# Editing a nanobody against NAD(P)H-dependent oxidoreductase subunit E

An aspartate on one helix stood out at this site, offering both its charged side chain and its backbone to a binder. It belonged to bacterial NAD(P)H-dependent oxidoreductase subunit E, and the binder was a 121-residue nanobody. Every structure and binding effect described here was computed, not measured.

Target sequence: MSKQFSKEKMDEYEEILTHFPNKKAALLPTLRLVEEEFGYVDTEGCKLVADLLGLSPAYVYGVLTFYTHYNREWHGR

Starting nanobody: EVQLVESGGGLVQAGGFLRLSCELRGSTISNDRIAWFRQAPGKEREFVAGMLSAGFSFEFVKGRFTISRDNAKSTVYLQMSSLKPEDTAIYFCARIAGGSFLTSARGVDYWGRGTQVTVSS

Predicted starting complex, target first:
Amino acid sequence: MSKQFSKEKMDEYEEILTHFPNKKAALLPTLRLVEEEFGYVDTEGCKLVADLLGLSPAYVYGVLTFYTHYNREWHGR
Amino acid sequence: EVQLVESGGGLVQAGGFLRLSCELRGSTISNDRIAWFRQAPGKEREFVAGMLSAGFSFEFVKGRFTISRDNAKSTVYLQMSSLKPEDTAIYFCARIAGGSFLTSARGVDYWGRGTQVTVSS
């Protein structure tokens, strides 16, 4: 069962790559893009981002967990 | 050595269907990123569909073309339906360079030789 990423979102993804010097730097913007497309980022979404950027799924999951924690603390002030 | 071998092209009437095959020789398909591009006369190659190693797919011809793969045969398929004369082109199978998936020709490591698809009215 495969998810489809819209052409508009793929165009946005390609634009992200032009603005960031490496794949790790593009990670958070790419995760946000997947969240916009699907409404959330689950395990499959992490695998998608990892495959797009050529990063390990574990690394992507670790960054997502840190990002959610950081956002909750920051926004809750 | 990695080779991409396309097959299944031909002449078909508008409204018809074809299934193109891209056989990956020299490696297993399960670890590769494979895409289909097409080039109409006088135009640049354009992305049609792609499949990532994790099984996610991207199809830019809305509702008419579907990409799939059979890992046991090391083959990626492009199922084309409701064909229109504007789909007439040479269809290329391509392996996308690792690290960052791109839907442009700039991201292609290897091209197949191409297979002609002609859709008559």

Residues are numbered sequentially along each chain, without an antibody numbering scheme. At the start, the aspartate, target D51, formed a salt bridge with binder R33 in CDR1 and hydrogen bonds with binder S53 and A54 in CDR2. CDR2 also reached the target's N-terminal strand, K3 to F5, while CDR3 met target M10, E14 and L52. Each candidate was compared with the parent sequence, the best design up to that point.

## T103I

Following T103I, predicted binding to the target was reduced. Binder T103, in CDR3, had hydrogen-bonded to target E14 through both backbone and side chain, and the candidate could not be placed reliably on the target. Isoleucine keeps threonine's branching but lacks its hydroxyl, so it probably left the carboxylate short of a partner.

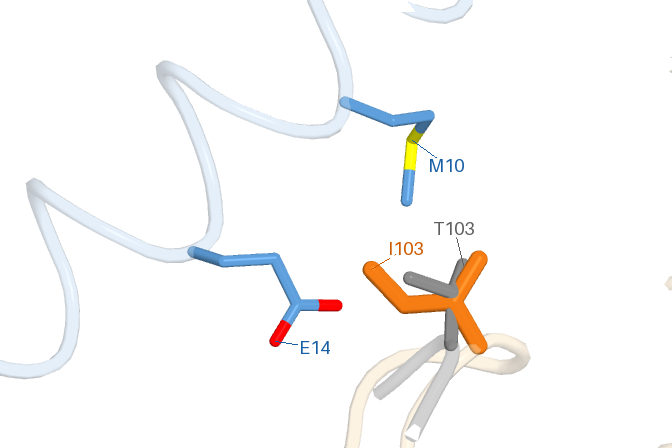
T103I laid onto the parent's pose near target M10 and E14, with the old side chain gray, the new one orange and target residues blue. Only one of the repeated predictions is pictured each time, with dashes for its possible hydrogen bonds; only those that persist from model to model count as bonds in the text.

## I34M + F56L + S100A + L102K

If I34M + F56L + S100A + L102K is engineered into this binder, the target is predicted to find it a tighter partner. In CDR2, F56 had rested on target K3, E44 and L48. The smaller L56 gave up E44 but added Q4, F5, F38 and L52, suggesting a better fit among these largely nonpolar neighbours.

In CDR3, positions 100 and 102 had only grazed the target. Now A100 packed on target L17 and L53 and made a backbone hydrogen bond with L53, while K102 lay against L17. Position 34 had no lasting contact before or after. No single edit could be credited, and all four entered the parent sequence.

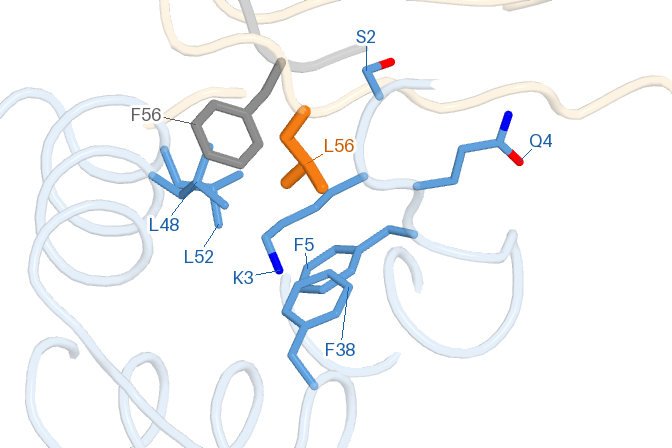
F56L among target K3, Q4, F5, F38, L48 and L52.

## L56M + E59H + G99L

Scoring L56M + E59H + G99L suggested poorer binding to the target. Binder M56 touched only target L48 and D51, abandoning the strand and F38. H59 reached target Q4 through its backbone where E59 had used its side chain, and L99 remained as peripheral as the glycine. Binder S53 also lost its backbone bond to target D51. Looser CDR2 packing was a plausible cause.

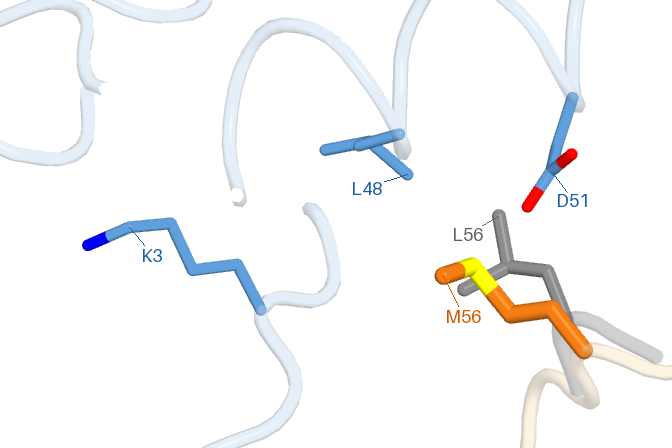
L56M near target K3, L48 and D51, with the parent laid onto the new pose.

## F58I

Following F58I, predicted binding was enhanced. Binder F58, in CDR2, had packed on target F5, M10 and L52, whereas I58 kept only M10, and binder T103 lost its own packing on M10. The contacts did not explain the gain, though a compact hydrophobic side chain may have been easier to accommodate. F58I was carried forward.

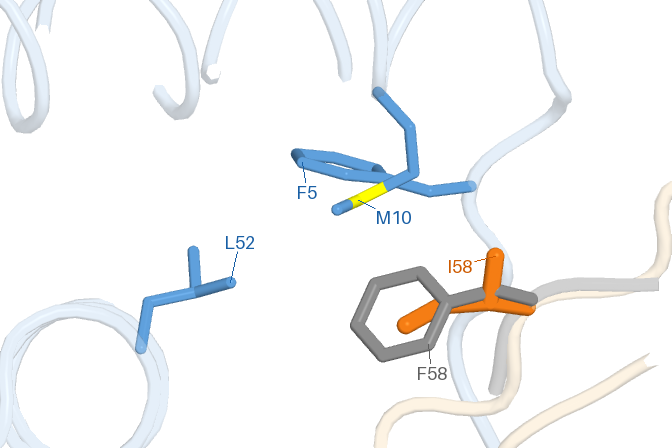
F58I beside target F5, M10 and L52.

## L52D + L56K + G99R

With L52D + L56K + G99R engineered in, the target was expected to find the binder a far looser partner, and no dependable pose emerged. Binder L52 had packed on target D51 and L52, so an aspartate there would face a like charge. K56 brought a charge into a largely nonpolar seat, and R99 added bulk where glycine had skimmed the target. Any of these could have contributed.

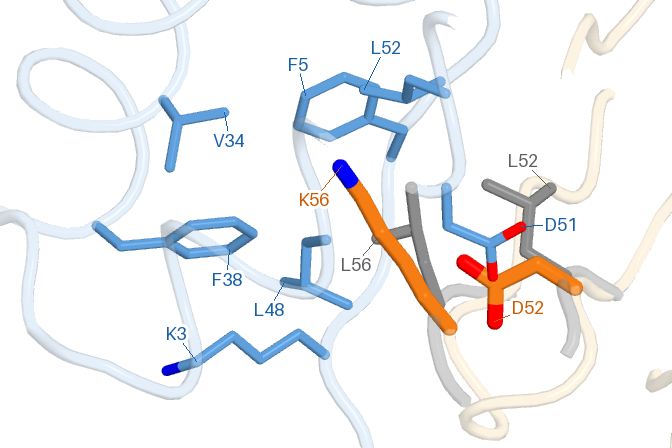
L56K and L52D laid onto the parent's pose near target K3, F5, F38, L48, D51 and L52.

## S53N

Scoring S53N suggested essentially unchanged binding. Binder S53 had bonded to target D51 through both backbone and side chain, and N53 kept only the backbone bond. The serine hydroxyl therefore seemed dispensable. The parent sequence stayed as it was.

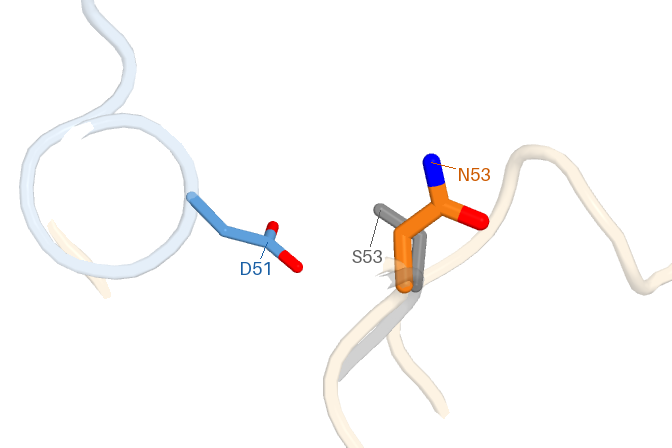
S53N next to target D51.

## L52F

Following L52F, predicted binding was sharply reduced. The phenylalanine still packed on target D51 and L52, as the leucine had, but the binder shifted. Its A54 lost packing on target D51, and its T103 lost packing on target E14. The ring was probably too bulky to fit without displacing the rest of the interface.

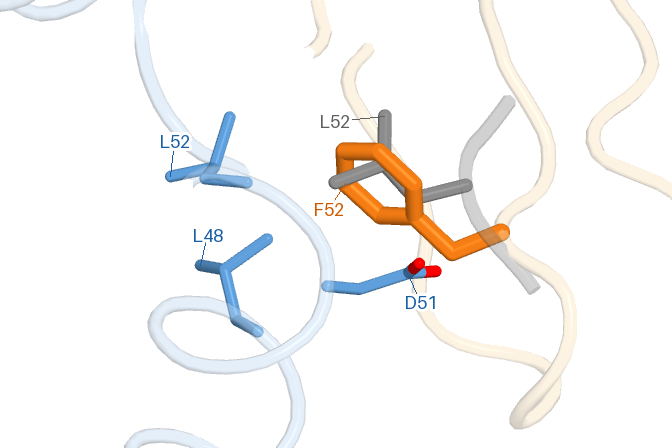
L52F against target L48, D51 and L52.

## L52F + G55F + F101Y

Engineering in L52F + G55F + F101Y was predicted to make the binder a much looser partner, with no credible placement. Binder G55 had brushed target S2 and K3. F101, in CDR3, had packed on target M10 and L52, with backbone bonds to Y13 and L52. Tyrosine would add a hydroxyl to that oily environment, but L52F had been costly alone, so little could be concluded about the other edits.

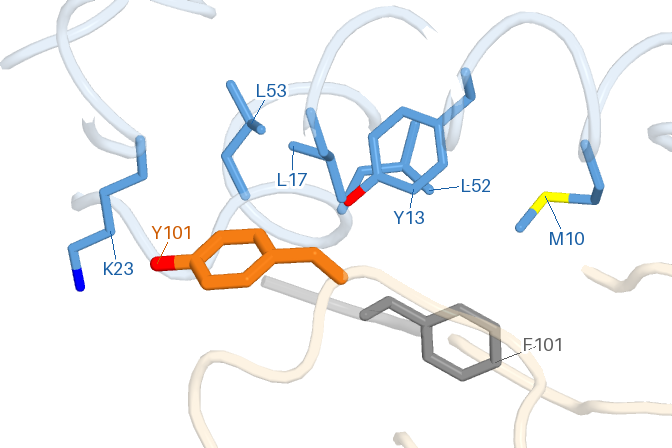
F101Y laid onto the parent's pose among target M10, Y13, L17, L52 and L53.

## L56V

Scoring L56V suggested poorer binding. Binder L56 had spanned target K3, Q4, F5, L48 and L52, while valine reached only K3 and L48. Nearby, binder A54 lost its packing on target L48 and D51. Valine is one carbon shorter and branches earlier, so hydrophobicity without leucine's shape appeared insufficient.

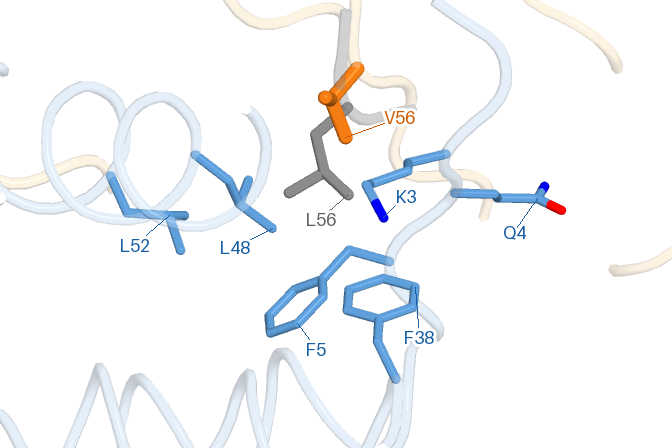
L56V among target K3, Q4, F5, F38, L48 and L52.

## F101R

Following F101R, predicted binding fell steeply, and the complex could not be modelled with confidence. The phenylalanine had lain against target M10 and L52 while its backbone bonded to Y13 and L52. A flexible, charged arginine is expensive to bury and probably could not replace that nonpolar anchor, even with target E14 nearby.

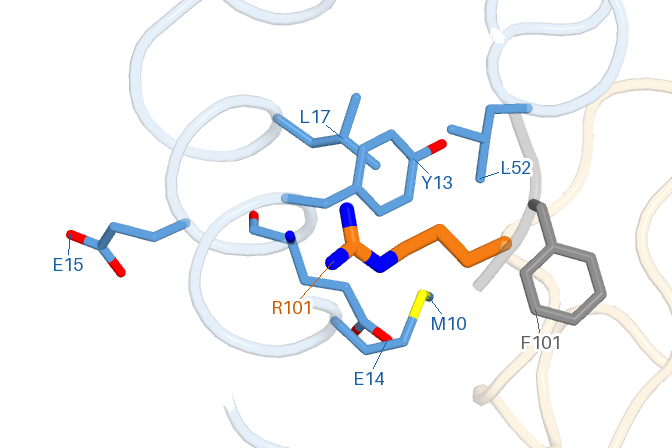
F101R laid onto the parent's pose near target M10, Y13, E14, E15, L17 and L52.

## T28I + L56M + S57Y + K102L

If T28I + L56M + S57Y + K102L is introduced, the target is expected to find the binder a far looser partner. No trustworthy pose was obtained. Binder T28 had made no stable contact, K102 had packed on target L17, and S57 had paired backbone to backbone with target K3 and F5. Replacing L56 while enlarging its neighbour may have disturbed that pairing, although no edit was isolated.

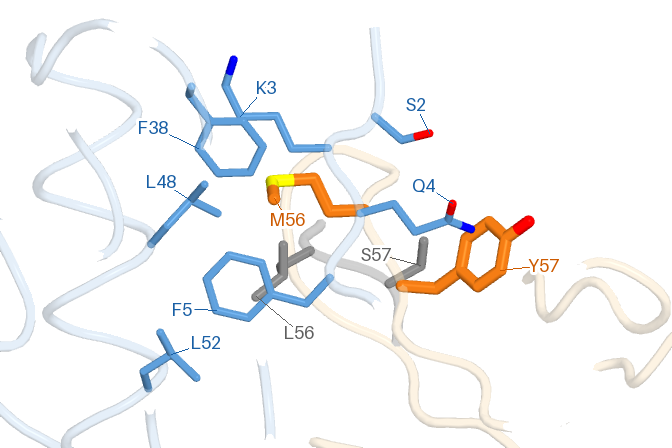
L56M and S57Y laid onto the parent's pose by target S2 to F5, F38, L48 and L52.

## S53N + S57T + A100T

Scoring S53N + S57T + A100T suggested better binding. Binder T57 preserved the backbone pairing with target K3 and F5 and added side-chain hydrogen bonds to Q4 and the K3 backbone. Threonine's branching also suits an extended strand. T100 kept alanine's packing on target L17 and L53 and gained a side-chain bond to the L53 backbone, while binder T103 regained its packing on target M10.

N53 again held target D51 by backbone alone. Since that edit had been neutral by itself, the threonines were the likelier source of the gain, singly or together. All three edits were carried forward.

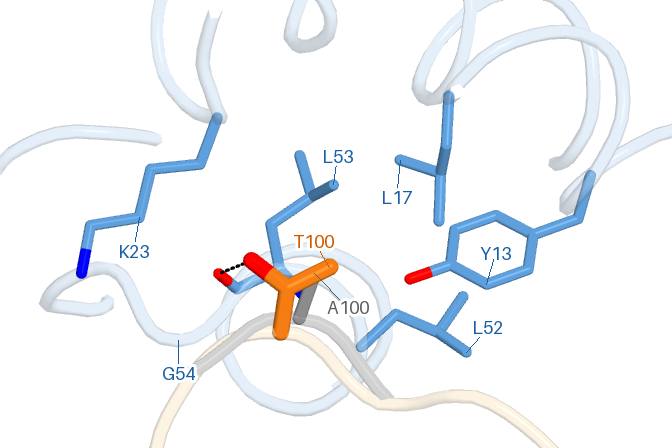
A100T near target Y13, L17, K23, L52, L53 and G54.

## L56Q + E59F + F101L + T103S

Following L56Q + E59F + F101L + T103S, predicted binding was greatly reduced, and the pose was uncertain. Q56 made a nonpolar contact polar, and F59 lacked the carboxylate that had bonded to target Q4. L101 offered less surface to target M10 and L52, while S103 kept a hydroxyl for target E14 but lost a methyl near M10. These possible costs could not be separated.

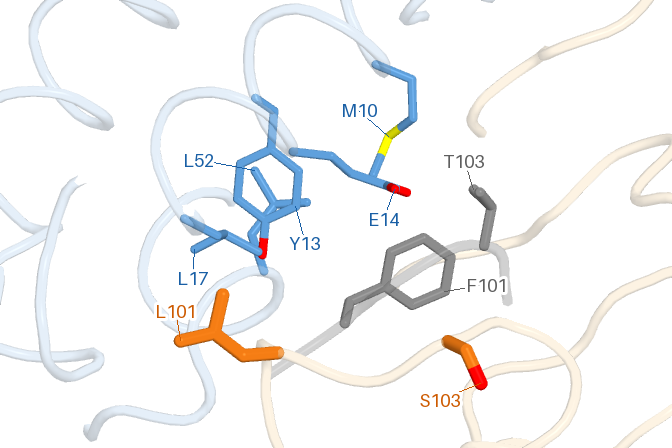
F101L and T103S laid onto the parent's pose near target M10, Y13, E14, L17 and L52.

## L52F + L56Y + T57W

Once L52F + L56Y + T57W was engineered in, the target was predicted to find the binder a much looser partner, with no convincing pose. Binder L52 had rested on target D51 and L52, while L56 and T57 had fitted against the strand. Three aromatic rings probably crowded CDR2, though L52F alone might have accounted for the loss.

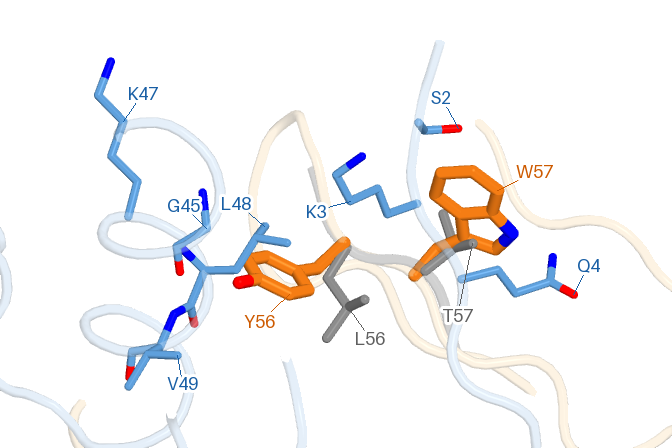
L56Y and T57W laid onto the parent's pose near target S2, K3, Q4, K47 and L48.

## L56Y + T57W + T100P

Scoring L56Y + T57W + T100P suggested poorer binding. Binder Y56 packed on target K3, F38 and L48 but lost leucine's contacts with Q4, F5 and L52. W57 kept the backbone pairing, yet traded threonine's side-chain bonds for packing on target S2 and Q4, and binder E59 lost its hold on Q4 and F5. P100, lacking a hydroxyl, kept target L17 but lost L53. The added ring surface apparently did not repay these losses.

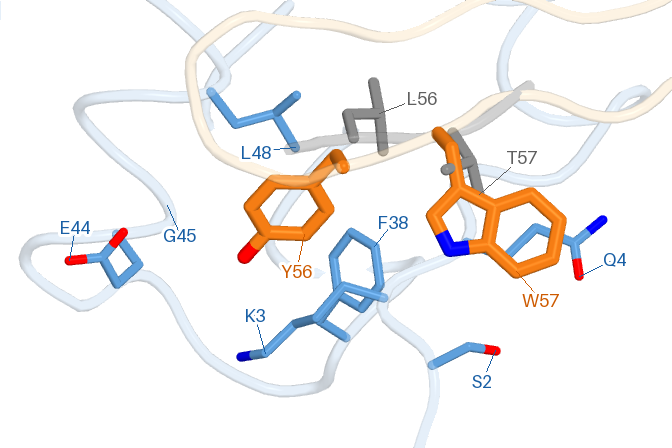
L56Y and T57W near target S2, K3, Q4, F38, E44 and L48.

## R33I + A54S + T100A + T103R

Following R33I + A54S + T100A + T103R, predicted binding was strongly reduced. Binder R103 replaced threonine's side-chain bond to target E14 with salt bridges to D11 and E14, but the pose moved. I33 lost arginine's bond to the target D51 backbone. S54 bonded to D51 through its side chain, giving up alanine's backbone bond and its packing on target K47, L48 and D51. A100 lost the side-chain bond to target L53, and binder N53 also let go of D51. The new salt bridges seemingly could not offset the weakened grip around that aspartate.

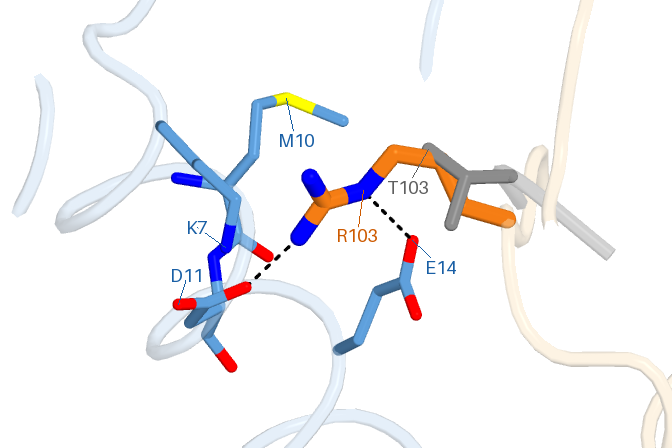
T103R near target K7, M10, D11 and E14.

## L52Y + L56V + T57I + T103Q

If L52Y + L56V + T57I + T103Q is built into this binder, the target is expected to find it a far looser partner. The candidate had no reliable pose. Y52 put a ring where phenylalanine had fitted poorly, and V56 repeated an unfavorable shortening. I57 removed the hydroxyl that had bonded to target K3 and Q4, and Q103 lengthened the side chain facing target E14. Their individual shares remained unknown.

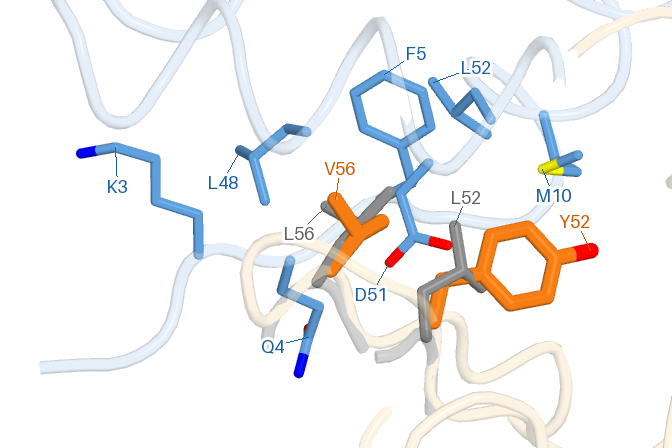
L56V and L52Y laid onto the parent's pose among target K3, Q4, F5, L48, D51 and L52.

## N53T

Scoring N53T suggested practically unchanged binding. Binder T53 made the same backbone hydrogen bond to target D51 as N53. With serine, asparagine and threonine performing alike, the backbone seemed to matter most here. The edit was not kept.

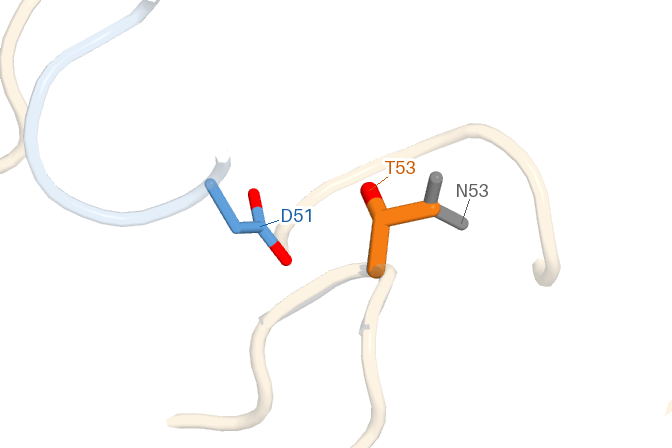
N53T next to target D51.

## The final design and what the target wants

The best design came from the S53N + S57T + A100T candidate and differed from the start by I34M + S53N + F56L + S57T + F58I + S100T + L102K. It had a confidently modelled interface and was predicted to bind far better than the starting nanobody.

Final nanobody: EVQLVESGGGLVQAGGFLRLSCELRGSTISNDRMAWFRQAPGKEREFVAGMLNAGLTIEFVKGRFTISRDNAKSTVYLQMSSLKPEDTAIYFCARIAGGTFKTSARGVDYWGRGTQVTVSS

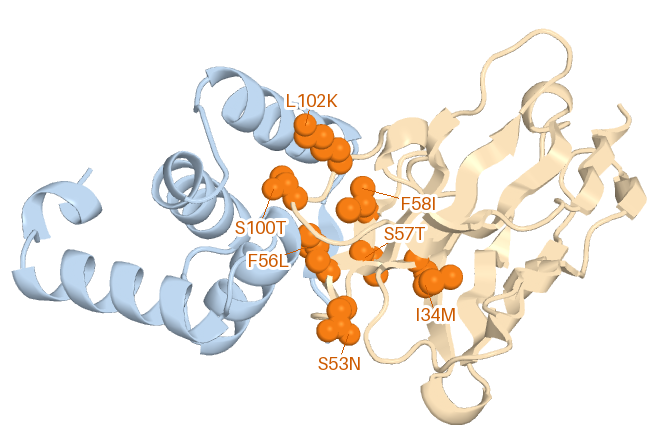
The final complex, with the target pale blue, the binder pale orange and side chains that differ from the start as orange spheres.

The predictions favored closely fitted hydrophobic side chains: leucine at binder 52 against target D51 and L52, leucine at 56 against the strand and target L52, and isoleucine at 58 and phenylalanine at 101 against target M10.

Around that core they favored small hydrogen-bonding residues. The best design used T57 on target K3 to F5, T100 on target L53 and T103 on target E14. It also retained binder R33 and A54 at target D51 and binder E59 at target Q4, although these were only ever changed in combination. Position 53 accepted each small polar residue tried.

The clearest things to avoid, according to the predictions, were a ring at binder 52, a shorter side chain at 56, arginine at 101 and a nonpolar replacement for the hydroxyl at 103. Bulky groups at 56 and 57 also fared poorly in combination. Overall, the models favored a snug fit that preserved the hydrogen bonds to the target's strand and to D51.